Substitutions in a minibinder against Fusobacterium TnpV

The surface that this binder covered on TnpV, a protein from Fusobacterium, ran from a pair of beta strands and the loop between them, along a stretch rich in acidic and hydrophobic residues, to the face of a helix. The binder had 89 residues and was mostly helical, with one short strand. All structures and changes in binding described here came from computation, not experiment.

Target sequence: MKKEILAGKEYIVENGLYYPVNKECIFEKMGGAYRLVEIDKEYNVEVLVPDIEFEDIDNSKLNSIGRARLKYLQDYDKDKYLVFIATGELMSHLLSIQEEAEQMRENMLPSMKKEWGLTEQLKIDDQMKWVGLMNNLEATIKEIIFKELVYV

Starting binder: SRISRLVERLAELLEEAIEARPPEEAEGLRRLLEILRKGNPEDVAELISGQVIIRDPDEIPPEEELDEDHRRVRRIVRTIEEIKEEARR

Co-folded model of the target and the binder:
């Protein structure tokens, strides 16, 4: 285990990465490391730069659930958002939330249709009532999905 | 906010420094700029709590004797320190 002191702070150095001994921010507390990079060769000015590999987020693959999850992380769970950014796992997380939401909907829909009386016969007999109940059912399912998967 | 203005100022300085250098000497600057661009300013300020390291501070000339590229580096260093100080408040 190699140690270096840089600007009065102690680091453990492994494989060219600098791990602070005294962790002062969330990035460091979650195990983040730095690279020492040169910004002025003539006067030997260097900066410890977070060792992060950023992924590209493909918005075309996000539906309303995925976009809502992203917004929730950015606005209300910045620590988790930063972890996902730092690990390159944000897009995969958003896609998994979208898949879980669809699975949750598929699991709830048949039993809730039966409970609410949403049958093909009702659609034939009273289309306006069927549409109204269907809209209310979809809103209820969306509320449950948001509480269980998006706002956590 | 003050942190937001400081982060924007740092990003502008980094862009200018990147343009003034060979690409192989700008990699660290580009990595820092990418971090500044990816998140909102307050989250970014926590991520750039890294340290500026100056090995031989007495060998750096006074600012008025520095050319524009080195003056820009000095502004980058000051701006990083200002962001760190503001984030600690």
């Amino acid at each position: 285990m190699k140690k270096e002191i840089l600007a009065g702070k102690e680091y453990i150095v492994e494989n060219g990465l600098y791990y602070p001994v005294n962790k002062e921010c969330i990035f460091e507390k979650m195990g983040g490391a730095y690279r020492l990079v040169e910004i002025d060769k003539e006067y030997n000015v260097e900066v410890l730069v977070p060792d992060i590999e950023f992924e590209d987020i493909d918005n075309s693959k996000l539906n309303s659930i995925g976009r809502a999850r992203l917004k929730y992380l950015q606005d209300y769970d910045k620590d988790k958002y930063l972890v996902f950014i730092a690990t390159g796992e944000l897009m995969s997380h958003l896609l998994s939330i979208q898949e879980e939401a669809e699975q949750m909907r598929e699991n709830m829909l048949p039993s809730m249709k039966k409970e609410w009386g949403l049958t093909e016969q009702l659609k034939i007999d009273d289309q306006m009532k069927w549409v109204g109940l269907m809209n209310n059912l979809e809103a209820t399912i969306k509320e449950i999905i948001f509480k269980e998967l998006v706002y956590v | 906010s003050r942190i937001s203005r400081l982060v924007e100022r740092l990003a502008e300085l980094l862009e200018e420094a990147i343009e003034a250098r060979p690409p192989e000497e700008a990699e660290g600057l580009r990595r820092l700029l990418e971090i500044l661009r990816k998140g909102n300013p307050e989250d970014v300020a926590e991520l750039i709590s890294g340290q500026v390291i100056i090995r031989d501070p007495d060998e750096i000339p006074p600012e008025e004797e520095l050319d524009e590229d080195h003056r820009r580096v000095r502004r980058i260093v000051r701006t990083i320190e200002e962001i760190k100080e503001e984030a600690r408040r």

Each variant was made from the best design so far, called the parent, and compared with it. Substitutions were always in the binder, and residues of the target are marked as such.

The first variant was G28Y+L47F+I53V. Gly28 had grazed target Val37, Leu47 had rested on target Phe27 and Leu82, and Ile53 had touched target Leu6 while pairing its backbone with target Glu46. Predicted affinity fell steeply. Tyr28 gained contacts around target Arg35, but Phe47 left target Phe27, and Val53 paired with target Leu48 instead. The altered strand pairing may have been costly, though no single substitution could be blamed.

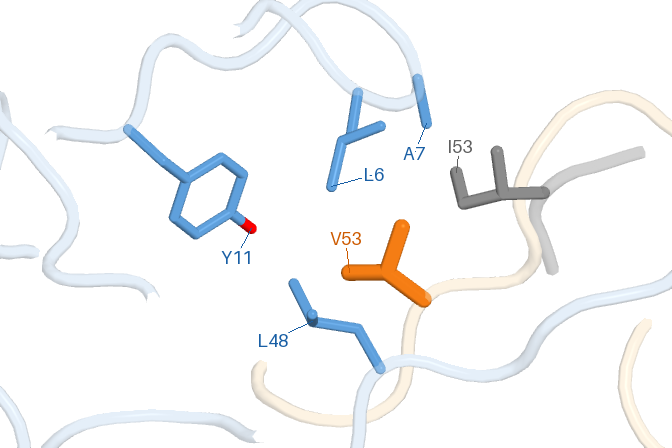
I53V near target Leu6, Ala7, Tyr11 and Leu48, with the old binder laid onto the new pose, the old side chain gray, the new one orange and target residues blue. Here and below, any dashes link polar atoms that lie close in one sampled model; the text goes by what most predictions agree on, which may be fewer bonds.

In L29K+E59R, the leucine had lain against target Ile39 and the glutamate had hardly reached target Tyr43. Predicted affinity was essentially unchanged, and the parent stayed. Lys29 still touched target Ile39, presumably through its hydrocarbon stem. Arg59 hydrogen-bonded to the backbone of target Glu42, but binder Arg21 lost its bond to target Ile39, perhaps cancelling the gain.

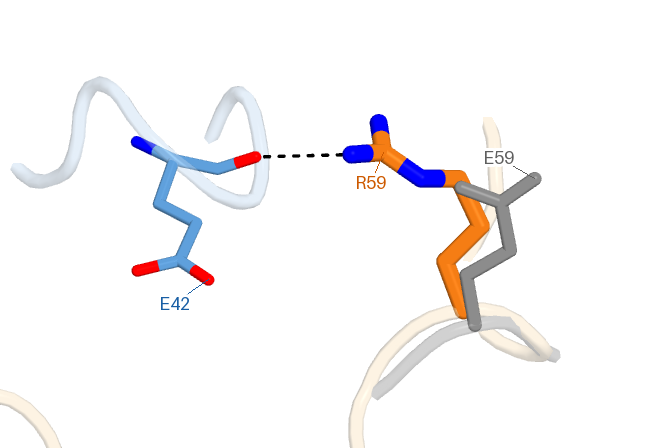
E59R beside target Glu42.

D43E+I53D lengthened an aspartate that had leaned on target Lys78 and put a charge where Ile53 had met target Leu6 and Glu46. This variant underperformed in silico. Glu43 reached target Tyr81 and Asp53 hydrogen-bonded to target Tyr11, but the pose shifted, with Asp53 replacing Gln51 as the backbone partner of target Leu48. A carboxylate may have suited this largely hydrophobic strand poorly.

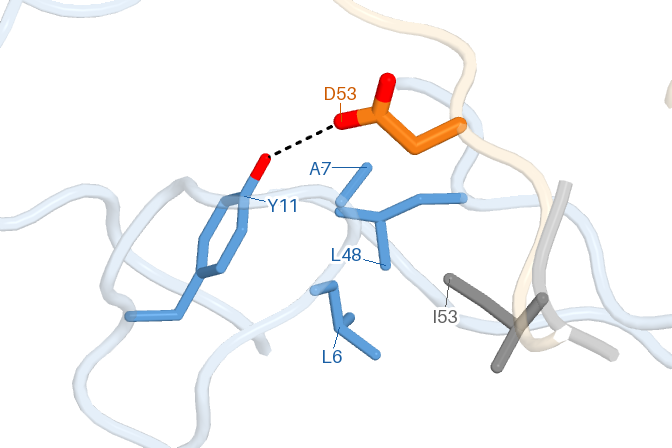
I53D near target Leu6, Ala7, Tyr11 and Leu48, with the old binder superimposed on the new pose.

Q51K+L66K+V77E introduced three charges. Gln51 had paired with target Leu48, Leu66 had touched target Tyr43, and Val77 had sat at the fringe of target Ile39 and Val45. Predicted affinity fell sharply, and the binder could no longer be placed reliably. Burying charge is expensive and may have disturbed the interface or the binder's own fold.

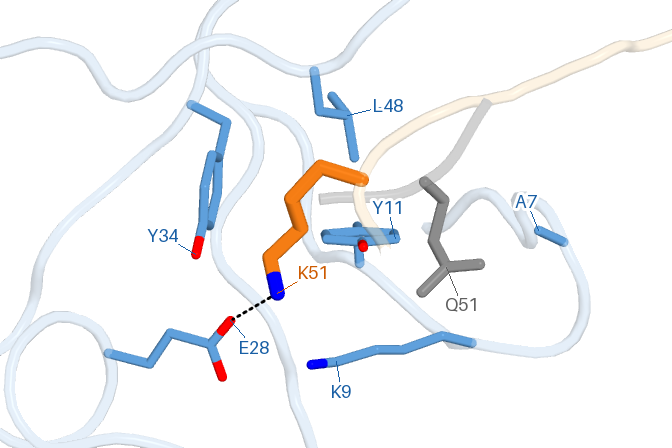
Q51K with target Ala7, Lys9, Tyr11, Glu28, Tyr34 and Leu48.

V73N changed a valine in the binder's fourth helix that had rested against target Ile39 and Asp40. The variant roughly matched the parent in silico and was not kept. Asn73 retained both contacts and added hydrogen bonds to both residues. Elsewhere, binder Leu29 and Leu47 lost touch with target Ile39 and Phe27, respectively, which may have offset the new bonds.

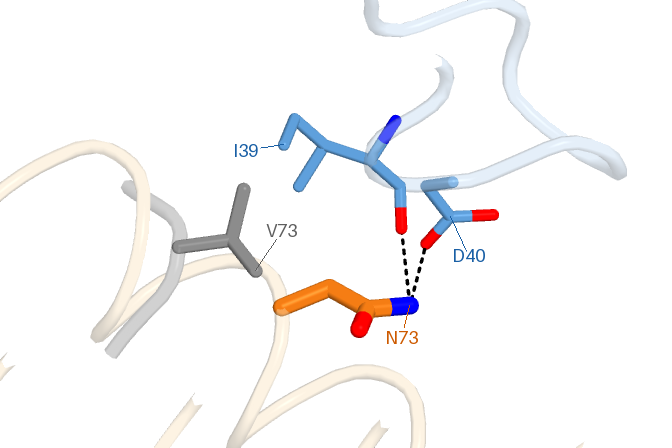
V73N beside target Ile39 and Asp40.

L66I+V73Y altered the same valine along with the leucine that had lain on target Tyr43. Predicted affinity fell. Tyr73 touched the same target residues as the valine, without forming the hydrogen bonds seen with asparagine, while Ile66 made no lasting contact. Isoleucine branches closer to the backbone than leucine, and that shape may have kept it from reaching the target's ring.

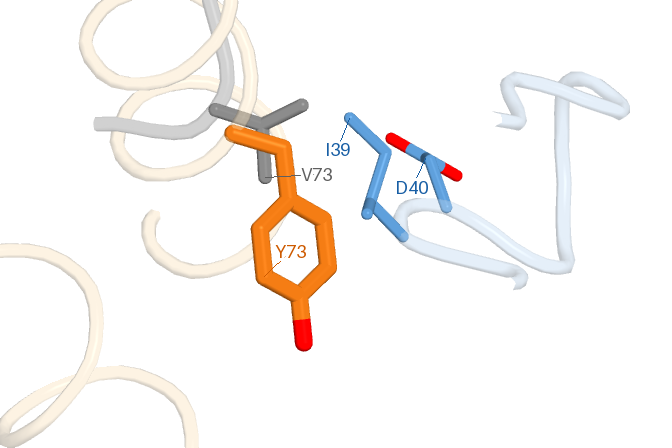
V73Y beside target Ile39 and Asp40.

Next came R21Y+K38E+I53M. Arg21 had hydrogen-bonded to the backbone of target Ile39, Lys38 had lain along target Phe54, and Ile53 had contacted target Leu6 and Glu46. The combination underperformed in silico. Met53 and Glu38 preserved the old contacts, but Tyr21 lost the hydrogen bond. That loss, or the new negative charge near the target's acidic Glu55 and Asp56, could have been responsible.

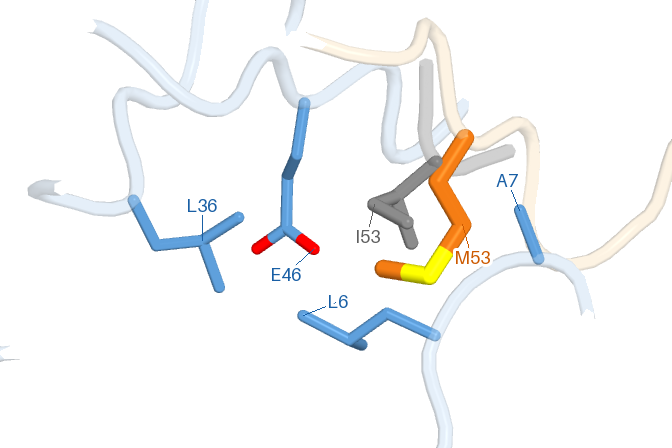
I53M among target Leu6, Ala7, Leu36 and Glu46.

K38R+D43I+Q51I replaced the lysine on target Phe54, the aspartate on target Lys78 and the glutamine paired with target Leu48. Predicted affinity rose, and this variant became the parent. Arg38 formed a salt bridge with target Asp56 and hydrogen bonds to the backbone of target Phe54 and Glu55. Ile43 settled on target Tyr81 and Leu82, and Ile51 on target Pro50, while binder Val52 took over the pairing with target Leu48. Better charge matching and more buried hydrophobic surface were both plausible causes, but their shares could not be separated.

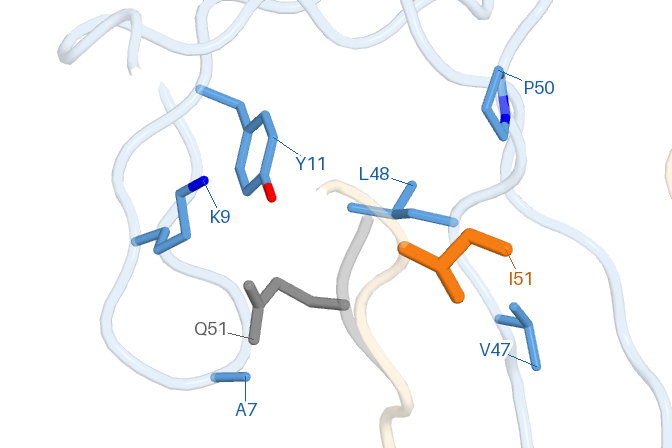
Q51I with target Ala7, Lys9, Tyr11, Val47, Leu48 and Pro50.

V73N was then made in this parent, where the valine still touched target Ile39 and Asp40. It outperformed the parent in silico and was carried forward. Asn73 again hydrogen-bonded to target Asp40 and the backbone of target Ile39. This time the two leucine contacts were not lost in exchange, and binder Ile51 and Ile53 gained contact with target Val47. The value of the amide apparently depended on the rest of the interface.

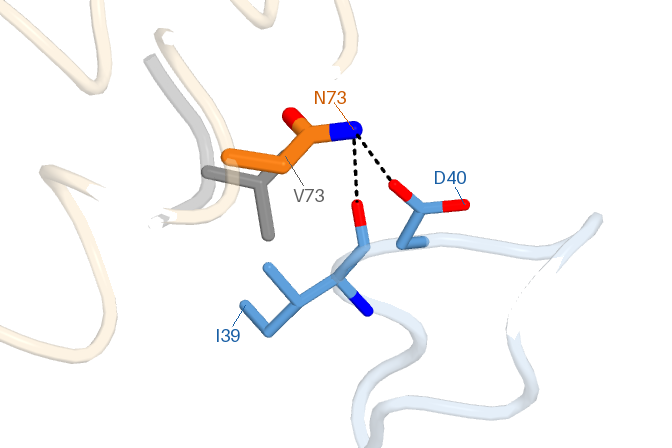
V73N in the new parent, with target Ile39 and Asp40.

In R31I+G39Y, the arginine had formed a salt bridge with target Asp51 while sitting close to the like charge of target Arg35, and the glycine had only skimmed target Phe54. Predicted affinity rose, making this the next parent. Ile31 lay against target Arg35 and Phe54, and Tyr39 spanned target Phe54, Tyr81 and Ile85. Binder Glu25 and Glu27 also gained salt bridges to target Lys41 and Arg35, respectively. Together, the substitutions probably relieved a repulsion and filled a hydrophobic gap.

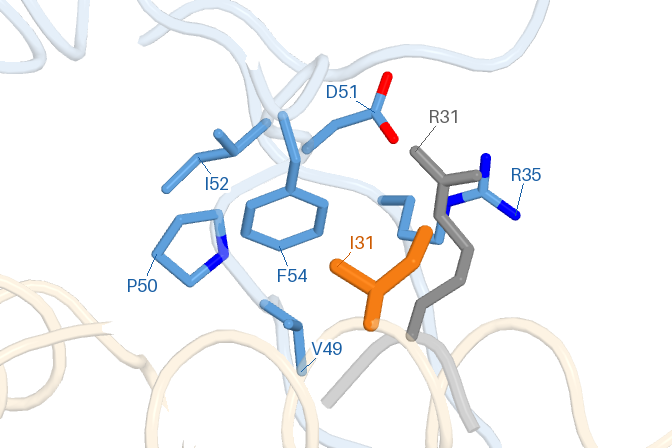
R31I with target Arg35, Val49, Pro50, Asp51, Ile52 and Phe54.

L32M+Y39F+V52I made three conservative changes. Leu32 had touched target Val49, Tyr39 had covered target Phe54, Tyr81 and Ile85, and Val52 had paired with and leaned on target Leu48. The variant underperformed in silico. Met32 and Phe39 kept their partners, the latter adding target Leu82, but Ile52 retained only its backbone pairing. Binder Ile31 and Ile43 each lost an aromatic contact, suggesting that small changes in shape had loosened the wider fit.

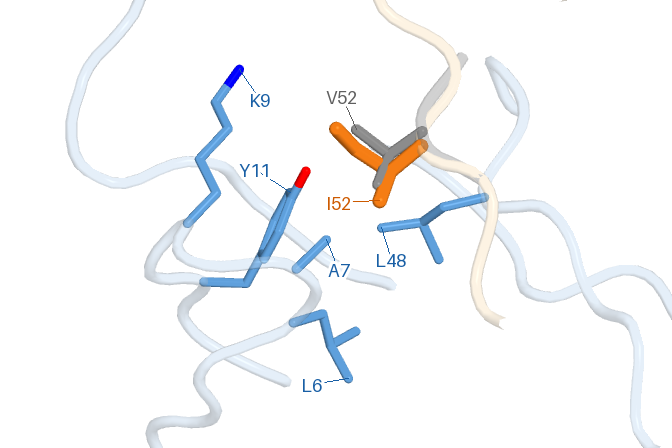
V52I with target Leu6, Ala7, Lys9, Tyr11 and Leu48.

H70R replaced a histidine that had hydrogen-bonded to target Glu42 and touched target Tyr43. Predicted affinity held about level, so the histidine stayed. Arg70 formed salt bridges with target Asp40 and Glu42, but on an exposed loop such pairs may barely repay the cost of displacing water and ordering a long side chain.

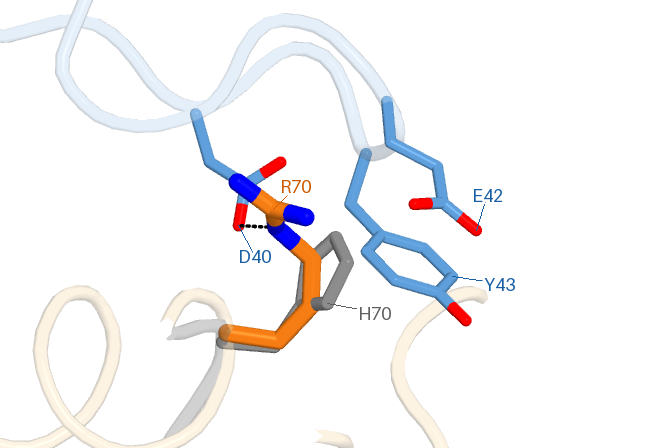
H70R beside target Asp40, Glu42 and Tyr43.

E42D shortened a binder glutamate that had made a salt bridge with target Lys78. The variant performed much like the parent in silico and was set aside. Asp42 scarcely reached the lysine, which suggested that this bridge contributed little.

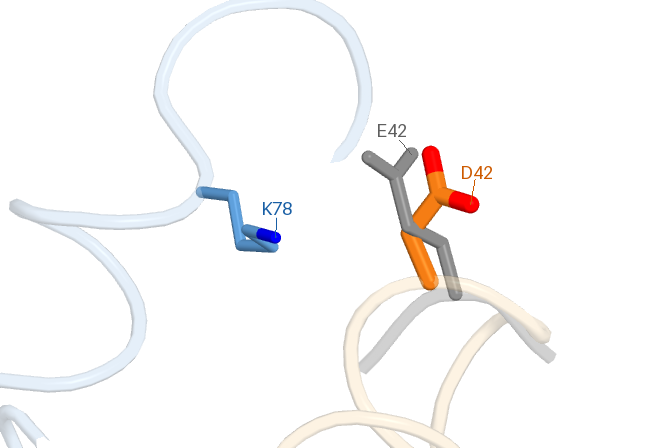
E42D beside target Lys78.

E34G+N40G+E42K reversed that same charge and removed two side chains. Glu34 had rested on target Phe54, and Asn40 had hydrogen-bonded to the backbone of target Gln74. Predicted affinity fell. All three contacts faded or vanished. Since the salt bridge had seemed dispensable, likelier causes were the other lost contacts, the flexibility of two glycines, or a positive charge near target Lys78.

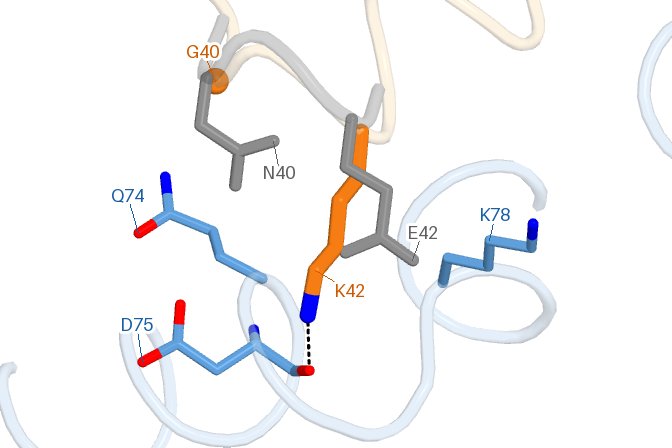
E42K and N40G with target Gln74, Asp75 and Lys78.

I80H changed a residue in the binder's fourth helix that had only brushed target Val47. It underperformed by a wide margin in silico, with no dependable binding pose. So slight a contact did not explain the result. Ile80 may instead have supported the binder's core, where a polar ring would fit poorly.

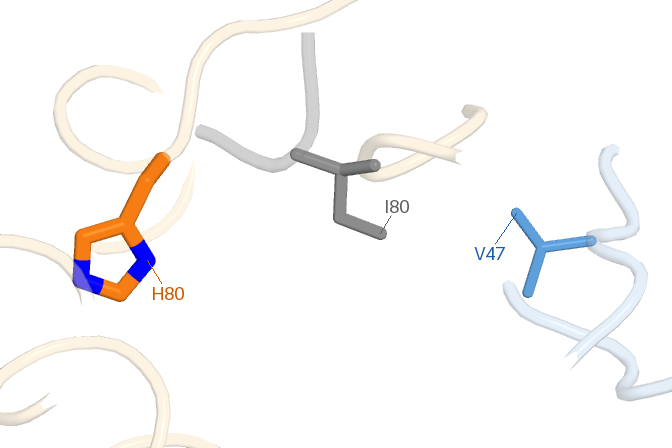
I80H near target Val47, with the variant laid onto the parent's pose.

Y39I+I53N replaced the tyrosine spanning target Phe54, Tyr81 and Ile85 and the isoleucine resting on target Val47. Predicted affinity fell, and the parent was retained. Ile39 reached only target Phe54, and Asn53 touched target Leu6 instead of Val47. The smaller side chain at 39 probably could not bridge the target's loop and helix, although the polar residue in the strand may also have mattered.

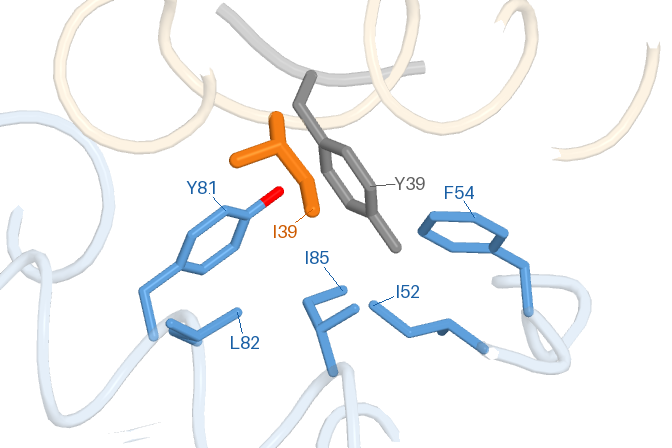
Y39I with target Ile52, Phe54, Tyr81, Leu82 and Ile85.

The best design overall carried R31I+K38R+G39Y+D43I+Q51I+V73N. It far outperformed the starting binder in silico, and its interface was predicted with confidence.

Final binder: SRISRLVERLAELLEEAIEARPPEEAEGLRILLEILRRYNPEIVAELISGIVIIRDPDEIPPEEELDEDHRRNRRIVRTIEEIKEEARR

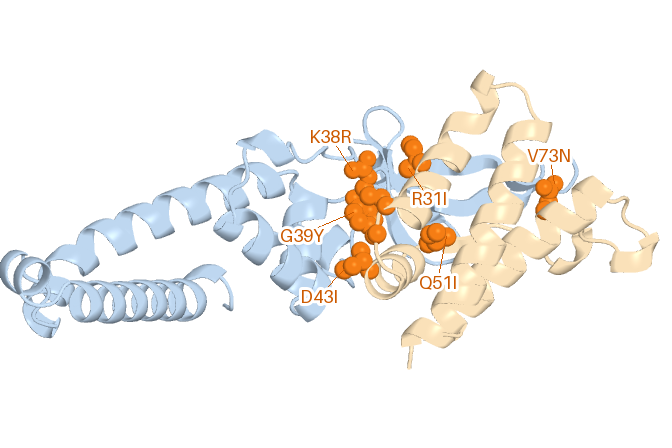
The final complex, with the target pale blue, the binder pale orange and side chains that differ from the start as orange spheres.

The predictions favored broad hydrophobic cover over target Pro50, Phe54, Tyr81, Leu82 and Ile85. The binder supplied it with aliphatic side chains at 31, 35, 43, 47 and 51 and a tyrosine at 39, although the substitutions among these were only tested in groups. Alongside, a hydrophobic binder strand paired Val52 and Ile54 with the backbones of target Leu48 and Glu46. At the edges, the favored design placed Arg38 by target Asp56, used Arg21 and Asn73 to hydrogen-bond around target Ile39, and kept Leu66 against target Tyr43.

The same predictions argued against a polar ring at binder position 80 and, less certainly because the substitutions came in groups, against charges at 51, 66 and 77, replacing Ile53, or glycines at 34 and 40. Like charges facing target Arg35 or Asp56 also looked best avoided. Adding or removing peripheral salt bridges at binder positions 70 and 42 barely moved predicted affinity, so close hydrophobic fit and well-placed hydrogen bonds to the target's backbone appeared to count for more.